# Editing an antibody Fv against a DUF86 protein

The target is a DUF86 domain-containing protein from the Patescibacteria group: MKKTDLVYVQDMIASINQIEKFLKETDFDGFVQDDRTQFAVFYALEVVGEAANKLSKEFRAENSQVPVREAVEMRNILIHGYDEIKLEIVWKTIYDHVFPLRKQLEEIAANIPLDQR

Starting Fv, with heavy (HC) and light (LC) chains each numbered sequentially: VH: QVQLQQSGPRLVRPSQTLSLTCAISGDSISKSLVIWSWIRQSPSRGLEWLGRTLGDEISDNDYAVSVKSRITVNPDTSRNQFTLQLNSVTPEDTALYYCARSEIPFLNIRSFHFEYWGQGTLVTVSS VL: QSALTQPASVSGSPGQSITISCTGTSSDVGNIKYVNWYQQHPDKAPKVLLYEVSRRASGVSSRFSGSKSGNTASLTISGLQAEDQADYHCSSYAKGENRVFGGGTKLTVL

Predicted complex (target, then binder):
Amino acid sequence: MKKTDLVYVQDMIASINQIEKFLKETDFDGFVQDDRTQFAVFYALEVVGEAANKLSKEFRAENSQVPVREAVEMRNILIHGYDEIKLEIVWKTIYDHVFPLRKQLEEIAANIPLDQR
Amino acid sequence: QVQLQQSGPRLVRPSQTLSLTCAISGDSISKSLVIWSWIRQSPSRGLEWLGRTLGDEISDNDYAVSVKSRITVNPDTSRNQFTLQLNSVTPEDTALYYCARSEIPFLNIRSFHFEYWGQGTLVTVSS
Amino acid sequence: QSALTQPASVSGSPGQSITISCTGTSSDVGNIKYVNWYQQHPDKAPKVLLYEVSRRASGVSSRFSGSKSGNTASLTISGLQAEDQADYHCSSYAKGENRVFGGGTKLTVL
């Protein structure tokens, strides 16, 4: 794991924290009706994917359980496949994959030796 | 592990409705981000994806253009199964029918593949 | 007519390598990075070998590999074995049609 990988891990965590904040007290029906929240969430998801794309080969080899490839492709879909985005699939992805990803990243960041920070 | 068991009639007359069932074991029809599909195979057309359900109340089903006016795929959570109904069949609908399971990797609905298949049901449409 | 074109048949001898091509016929099918490959033995359901061009499904031998160039994906089988004799199908995303399959390739091991 390279020293710069911690920066990208922390960027991903911060962006996922923003998604949770944007969706606080919102259900799926509310999400569908709220264009501002949708755009804020899409942007935050793109940041997650962009930071994931910058993670080193060493990080990915050491942490093969982390879905880095899937996060990077999520960004590509949001940028290039806008007309095929389904809000129910975005909603499920956030709760079933993106929030669990944050937990994995927090555990990794917590276990970095002090001499690598 | 996940198994898909098909059932249904093997002979259907023209103009009637073809109806097949796919029973799921080792997984739930309502599992999040899982696609349940029907696929058929014939010598003239090869493999054809027909349609799918996500097994929940909030997601729309999706159907191949060639059959969209005649097809329904219905999840049944109480029996942990899903069905194919194809209306107004003709001899061109004679095929080997498969059900299949796929996972959606994050929000990427373009990237799913058929990882589990039913055993296949040869349906003949003839008078 | 299939939106993905495969050769109808290929053949090879044990120990050799063979390649099966899968070519998109329009820009809507040209997103080859989502190509999957399926093996089908007689009287059996298809079995996924590769997904996302080159990623092997669980339990699939490293003798099976995938690549792409332009609008063509390729399945390569190295160290050809008798049990590799089967039909091979490619599949991809096609905008507006969801999933499409190639016409299939019959591999004969001589």

All structures and binding effects described here are computed, not measured.

## Mutant 1

The edits are HC I58N and D60S (CDR-H2), HC P105L (CDR-H3) and LC I32Y (CDR-L1). HC I58 rests against target F28 and E88, HC D60 and P105 graze target E88 and E70 respectively, and LC I32 has no lasting contact.

The mutant ranks better and becomes the current lead. HC S60 hydrogen-bonds to target K86, although the packing at HC 58 and a hydrogen bond to target K92 disappear. HC F106 trades its contacts with target A71 and T93 for packing against V98 and L101 and a backbone hydrogen bond to H97. Replacing the neighboring proline may let it settle differently, but no edit is isolated.

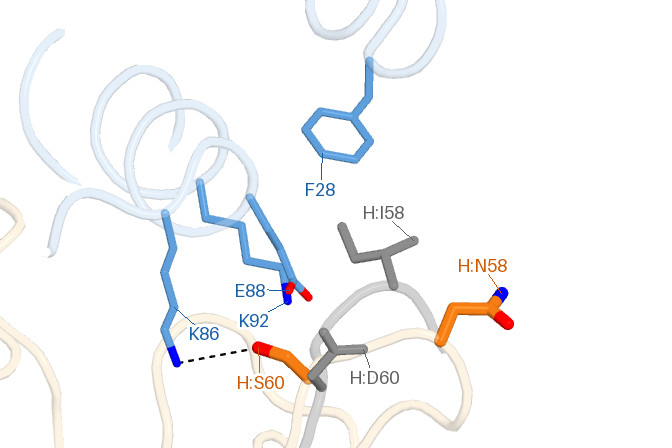
HC I58N and D60S near target F28, K86, E88 and K92, with old side chains gray, new ones orange and target residues blue. These views use one predicted model apiece and draw its polar contacts as dashes; a bond that most other predictions lack is treated as absent in the text.

## Mutant 2

HC L54V, S60R and L105V accompany LC Y34V. In that order, the old residues contact target I89, hydrogen-bond to K86, brush E70 and H97, and both pack against and hydrogen-bond to E73.

Predicted binding weakens sharply, with no reliable placement of the Fv. Arginine may repel target K86, while the smaller valines could sacrifice packing.

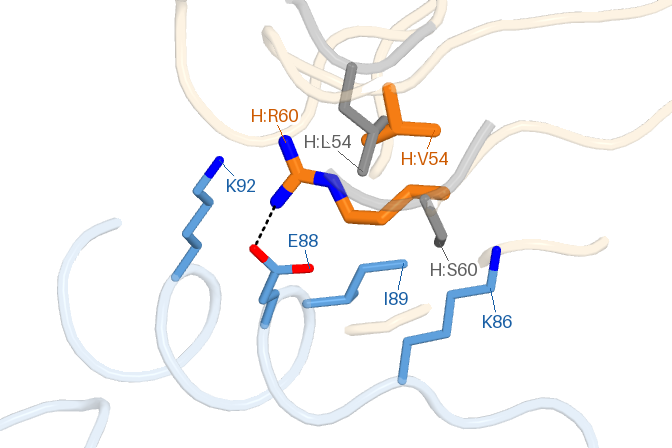
HC S60R and L54V beside target K86, E88, I89 and K92.

## Mutant 3

HC R52V removes a CDR-H2 positive charge near target K86, and HC L105S replaces the leucine skimming target E70 and H97.

This is a far poorer predicted binder. Its pose is too uncertain for contacts to explain why.

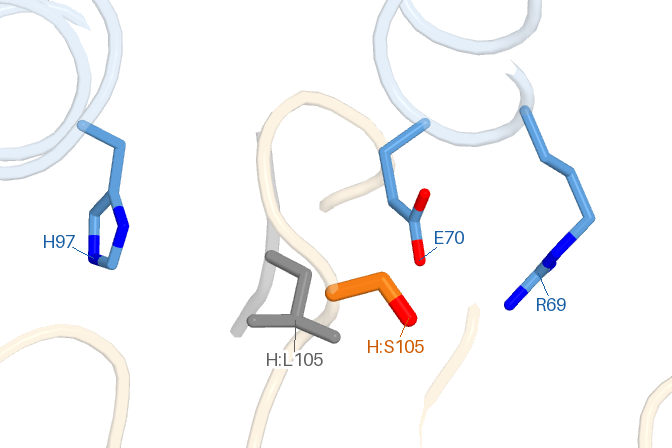
HC L105S with target R69, E70 and H97.

## Mutant 4

HC L105P restores proline beside target E70 and H97, while LC Y32G removes a ring that has no stable target contact.

The pair ranks far worse and yields no dependable pose. Proline restricts a backbone and glycine loosens it, so either could disturb loop shape.

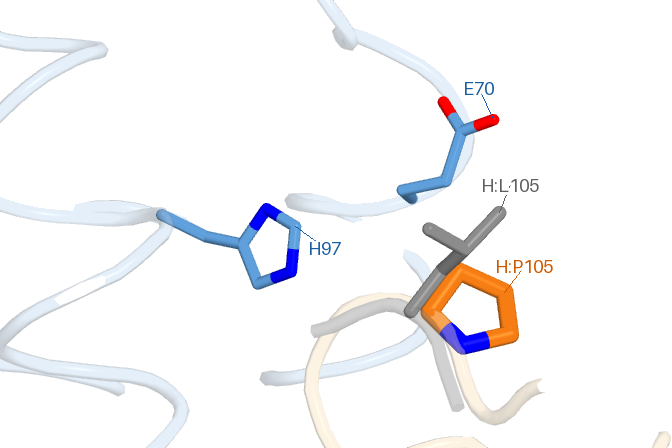
HC L105P near target E70 and H97.

## Mutant 5

HC R52S and LC R55E (CDR-L2) replace arginines near positive target residues: the first sits near K86, and the second leans on R69.

Predicted binding is essentially unchanged, so the current lead stays. LC E55 still touches target R69 but forms no salt bridge. Target K86 gains a salt bridge to HC D62 and loses its hydrogen bond to HC S60, perhaps an even trade. Neither arginine appears essential.

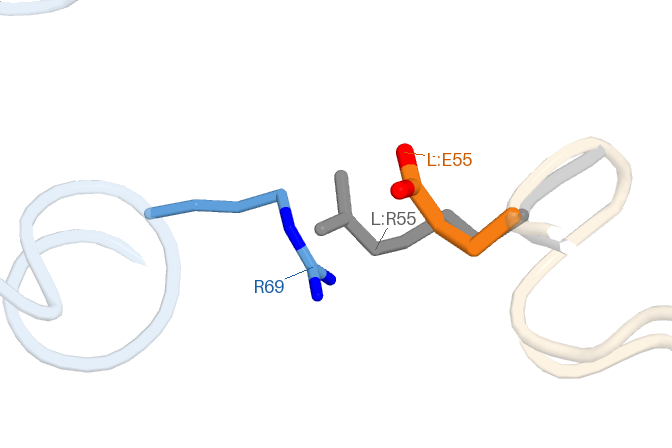
LC R55E beside target R69.

## Mutant 6

Here the edits are HC L54F, F106L, L107F and R110Y. HC L54 touches target I89. In CDR-H3, F106 and L107 cover a largely hydrophobic helical patch including target M74, L78, V90 and V98, and HC R110 salt-bridges to target E84.

The combination is expected to hurt badly, and no convincing pose emerges. Swapping the leucine and phenylalanine preserves hydrophobicity, so shape may matter, though the other edits could contribute.

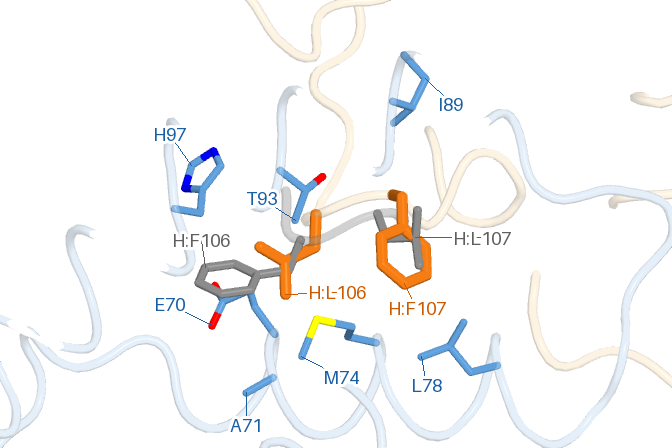
HC F106L and L107F among target E70, M74, L78, I89, T93 and H97.

## Mutant 7

HC L33E changes a CDR-H1 leucine lying against target I89, K92, D96 and H97. LC E52M replaces the CDR-L2 glutamate paired with target R69.

The mutant ranks far worse, with its binding mode unresolved. Plausibly, it suffers from placing an acid near target D96 while also removing a salt bridge.

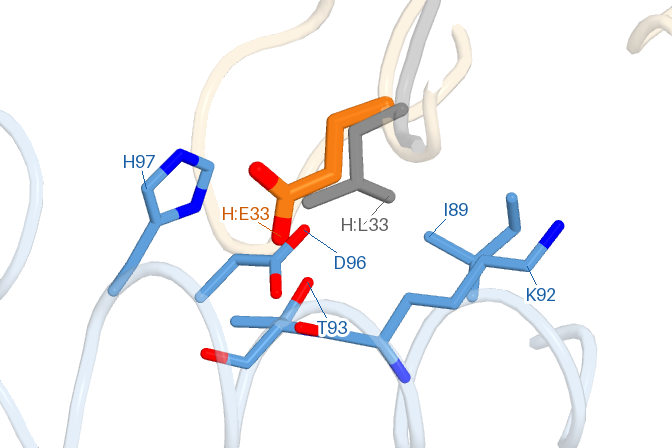
HC L33E, overlaid on the earlier design's pose, near target I89, K92, D96 and H97.

## Mutant 8

HC F106N replaces the ring contacting target P67, M74, V98 and L101, and HC L107W enlarges the leucine against target L78, I89 and V90.

Predicted binding falls steeply, and the complex cannot be modelled reliably. Asparagine is probably too small and polar for this patch, and tryptophan may be too bulky.

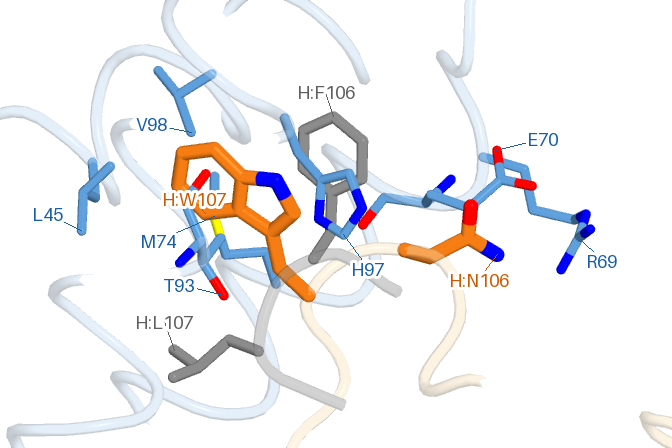
HC F106N and L107W, placed on the earlier design's pose, near target M74, T93, H97 and V98.

## Mutant 9

HC N108W alters a CDR-H3 contact with target I77, and LC R55E revisits the arginine against target R69.

The result is a much poorer predicted binder without a trustworthy pose. LC R55E is tolerated in mutant 5, so crowding by tryptophan is the likelier cause.

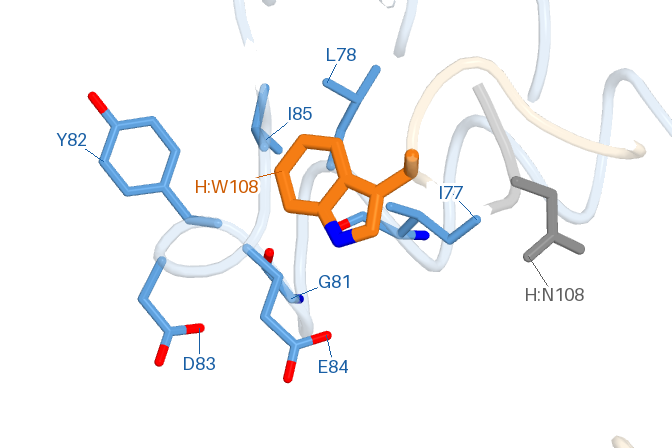
HC N108W, superimposed on the earlier design's pose, near target I77, L78, G81 and E84.

## Mutant 10

HC E115Q (CDR-H3) and LC R99V (CDR-L3) neutralize two residues that lack persistent target contacts.

The modelled interface improves, and both edits carry forward. Neither new residue engages the target, but framework HC D62 salt-bridges to target K86, LC K95 pairs with target D83, and LC Y93 packs against target E84. This suggests an indirect effect on loop positioning.

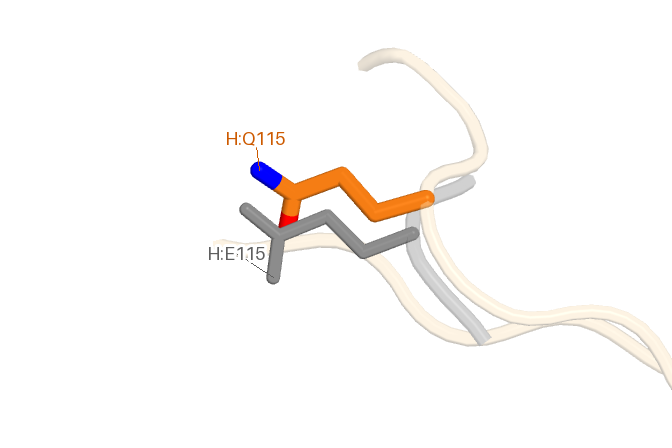
HC E115Q, with no target residue close enough to draw.

## Mutant 11

HC I29V (CDR-H1) and LC N98P (CDR-L3) also change residues with no regular target partner.

Together they are predicted to strengthen binding and join the current lead. The contacts are unchanged and do not explain the gain, though proline might stiffen CDR-L3.

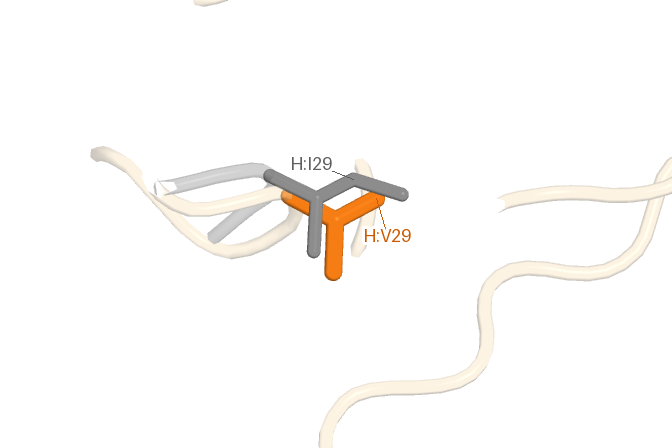
HC I29V, with no target residue in drawing range.

## Mutant 12

Next come HC I35L (CDR-H1) and LC E97N (CDR-L3). Neither old residue consistently touches the target.

This mutant ranks better and takes over as the current lead. The new residues make no steady contact either, and LC K33 loses its salt bridge to target E73, so the contacts leave the improvement unexplained.

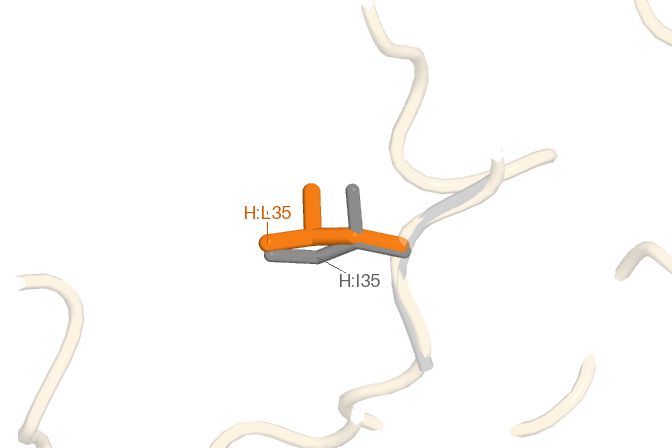
HC I35L, with no target residue near enough to show.

## Mutant 13

HC R110K changes the arginine that lies on target I77 and pairs with E84. LC R55K changes the one against target R69.

These conservative edits are predicted to weaken binding. HC K110 keeps the salt bridge but loses target I77, and HC S60 loses its hydrogen bonds to target K86, although LC K33 regains target E73. Lysine may pack less well than arginine's broad, flat end.

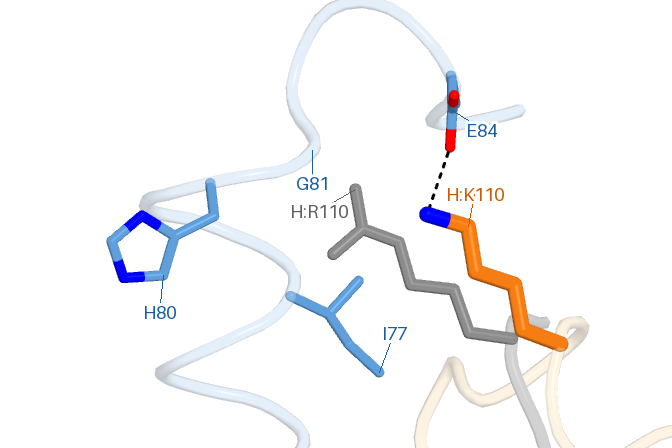
HC R110K near target I77, H80, G81 and E84.

## Mutant 14

HC D56S replaces a CDR-H2 aspartate that pairs with target K92 and sits near E88. LC Y34S removes the tyrosine packed and hydrogen-bonded to target E73.

The modelled interface deteriorates greatly. HC S56 hydrogen-bonds to target E88 but gives up the salt bridge, LC S34 loses target E73, and HC N108 leaves target I77. These losses apparently outweigh reduced repulsion and a regained salt bridge between LC K95 and target D83.

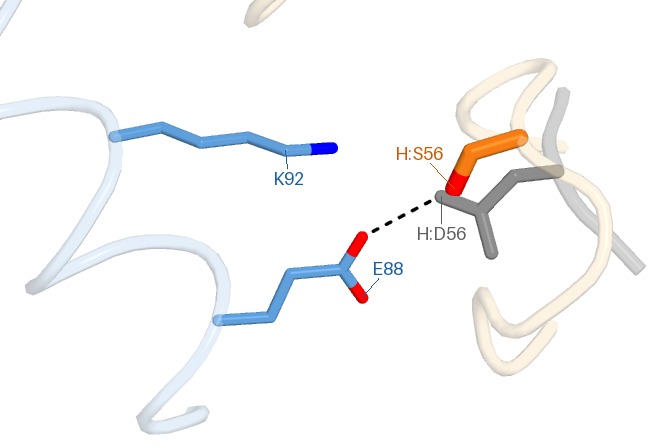
HC D56S beside target E88 and K92.

## Mutant 15

HC L107I reshapes the leucine that sits on the hydrophobic patch and makes a backbone hydrogen bond to target T93. HC N108G removes the side chain touching target I77.

The mutant ranks far worse. HC I107 retains the packing, but HC G108 only grazes target I77, and hydrogen bonds to target T93, H97 and K86 vanish. Branching near the backbone, glycine's flexibility or both may distort the loop tip.

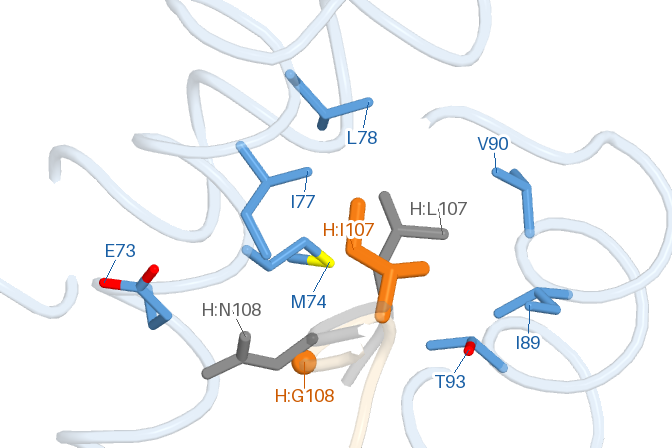
HC L107I and N108G among target M74, I77, L78, I89, V90 and T93.

## Mutant 16

HC R110F replaces the arginine contacting target I77 and E84, while LC N97E restores glutamate at a position without steady target contact.

The ranking hardly moves, and neither edit is kept. HC F110 packs against both target residues, suggesting that a flat surface can compensate for charge here. Elsewhere, LC K33 regains its salt bridge to target E73, while HC D56 loses its own to target K92.

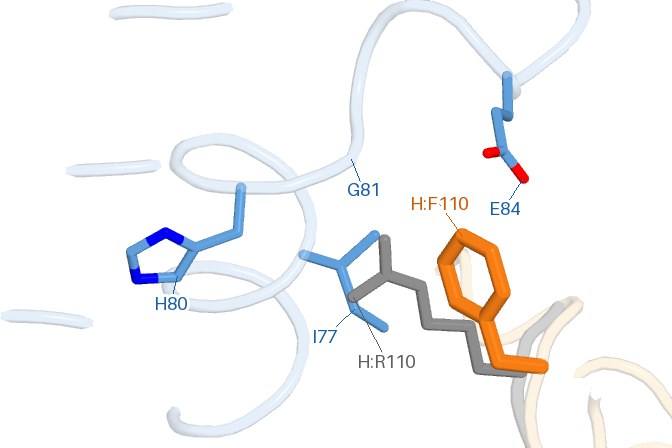
HC R110F near target I77, H80, G81 and E84.

## What the predictions favor

Mutant 12 is the best design, a far better predicted binder than the start, with a confidently modelled interface. It carries HC I29V, I35L, I58N, D60S, P105L and E115Q, plus LC I32Y, E97N, N98P and R99V.

Final sequence: VH: QVQLQQSGPRLVRPSQTLSLTCAISGDSVSKSLVLWSWIRQSPSRGLEWLGRTLGDENSSNDYAVSVKSRITVNPDTSRNQFTLQLNSVTPEDTALYYCARSEILFLNIRSFHFQYWGQGTLVTVSS VL: QSALTQPASVSGSPGQSITISCTGTSSDVGNYKYVNWYQQHPDKAPKVLLYEVSRRASGVSSRFSGSKSGNTASLTISGLQAEDQADYHCSSYAKGNPVVFGGGTKLTVL

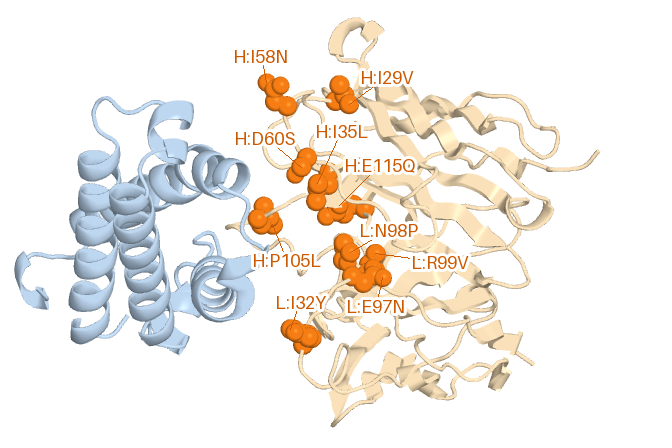
The final complex, with the target pale blue, the binder pale orange and side chains that differ from the start as orange spheres.

The predictions favor HC F106 and L107 on the target's hydrophobic helical patch, with backbone hydrogen bonds to target H97 and T93 intact. Around them, they favor leucine at HC 33, 54 and 105, a compact HC N108, and a broad side chain such as arginine or phenylalanine at HC 110.

The preferred polar rim matches target K92 with HC D56, K86 with HC S60 and D62, R69 with LC E52, and E73 with LC Y34.

Because every mutant combines edits, single-position lessons remain inferences. Still, the predictions argue against reshaping HC 106–108, charging HC 33 or shrinking LC Y34. Most of the improving mutants change loop residues outside direct contact, and all leave the central hydrophobic pair in place.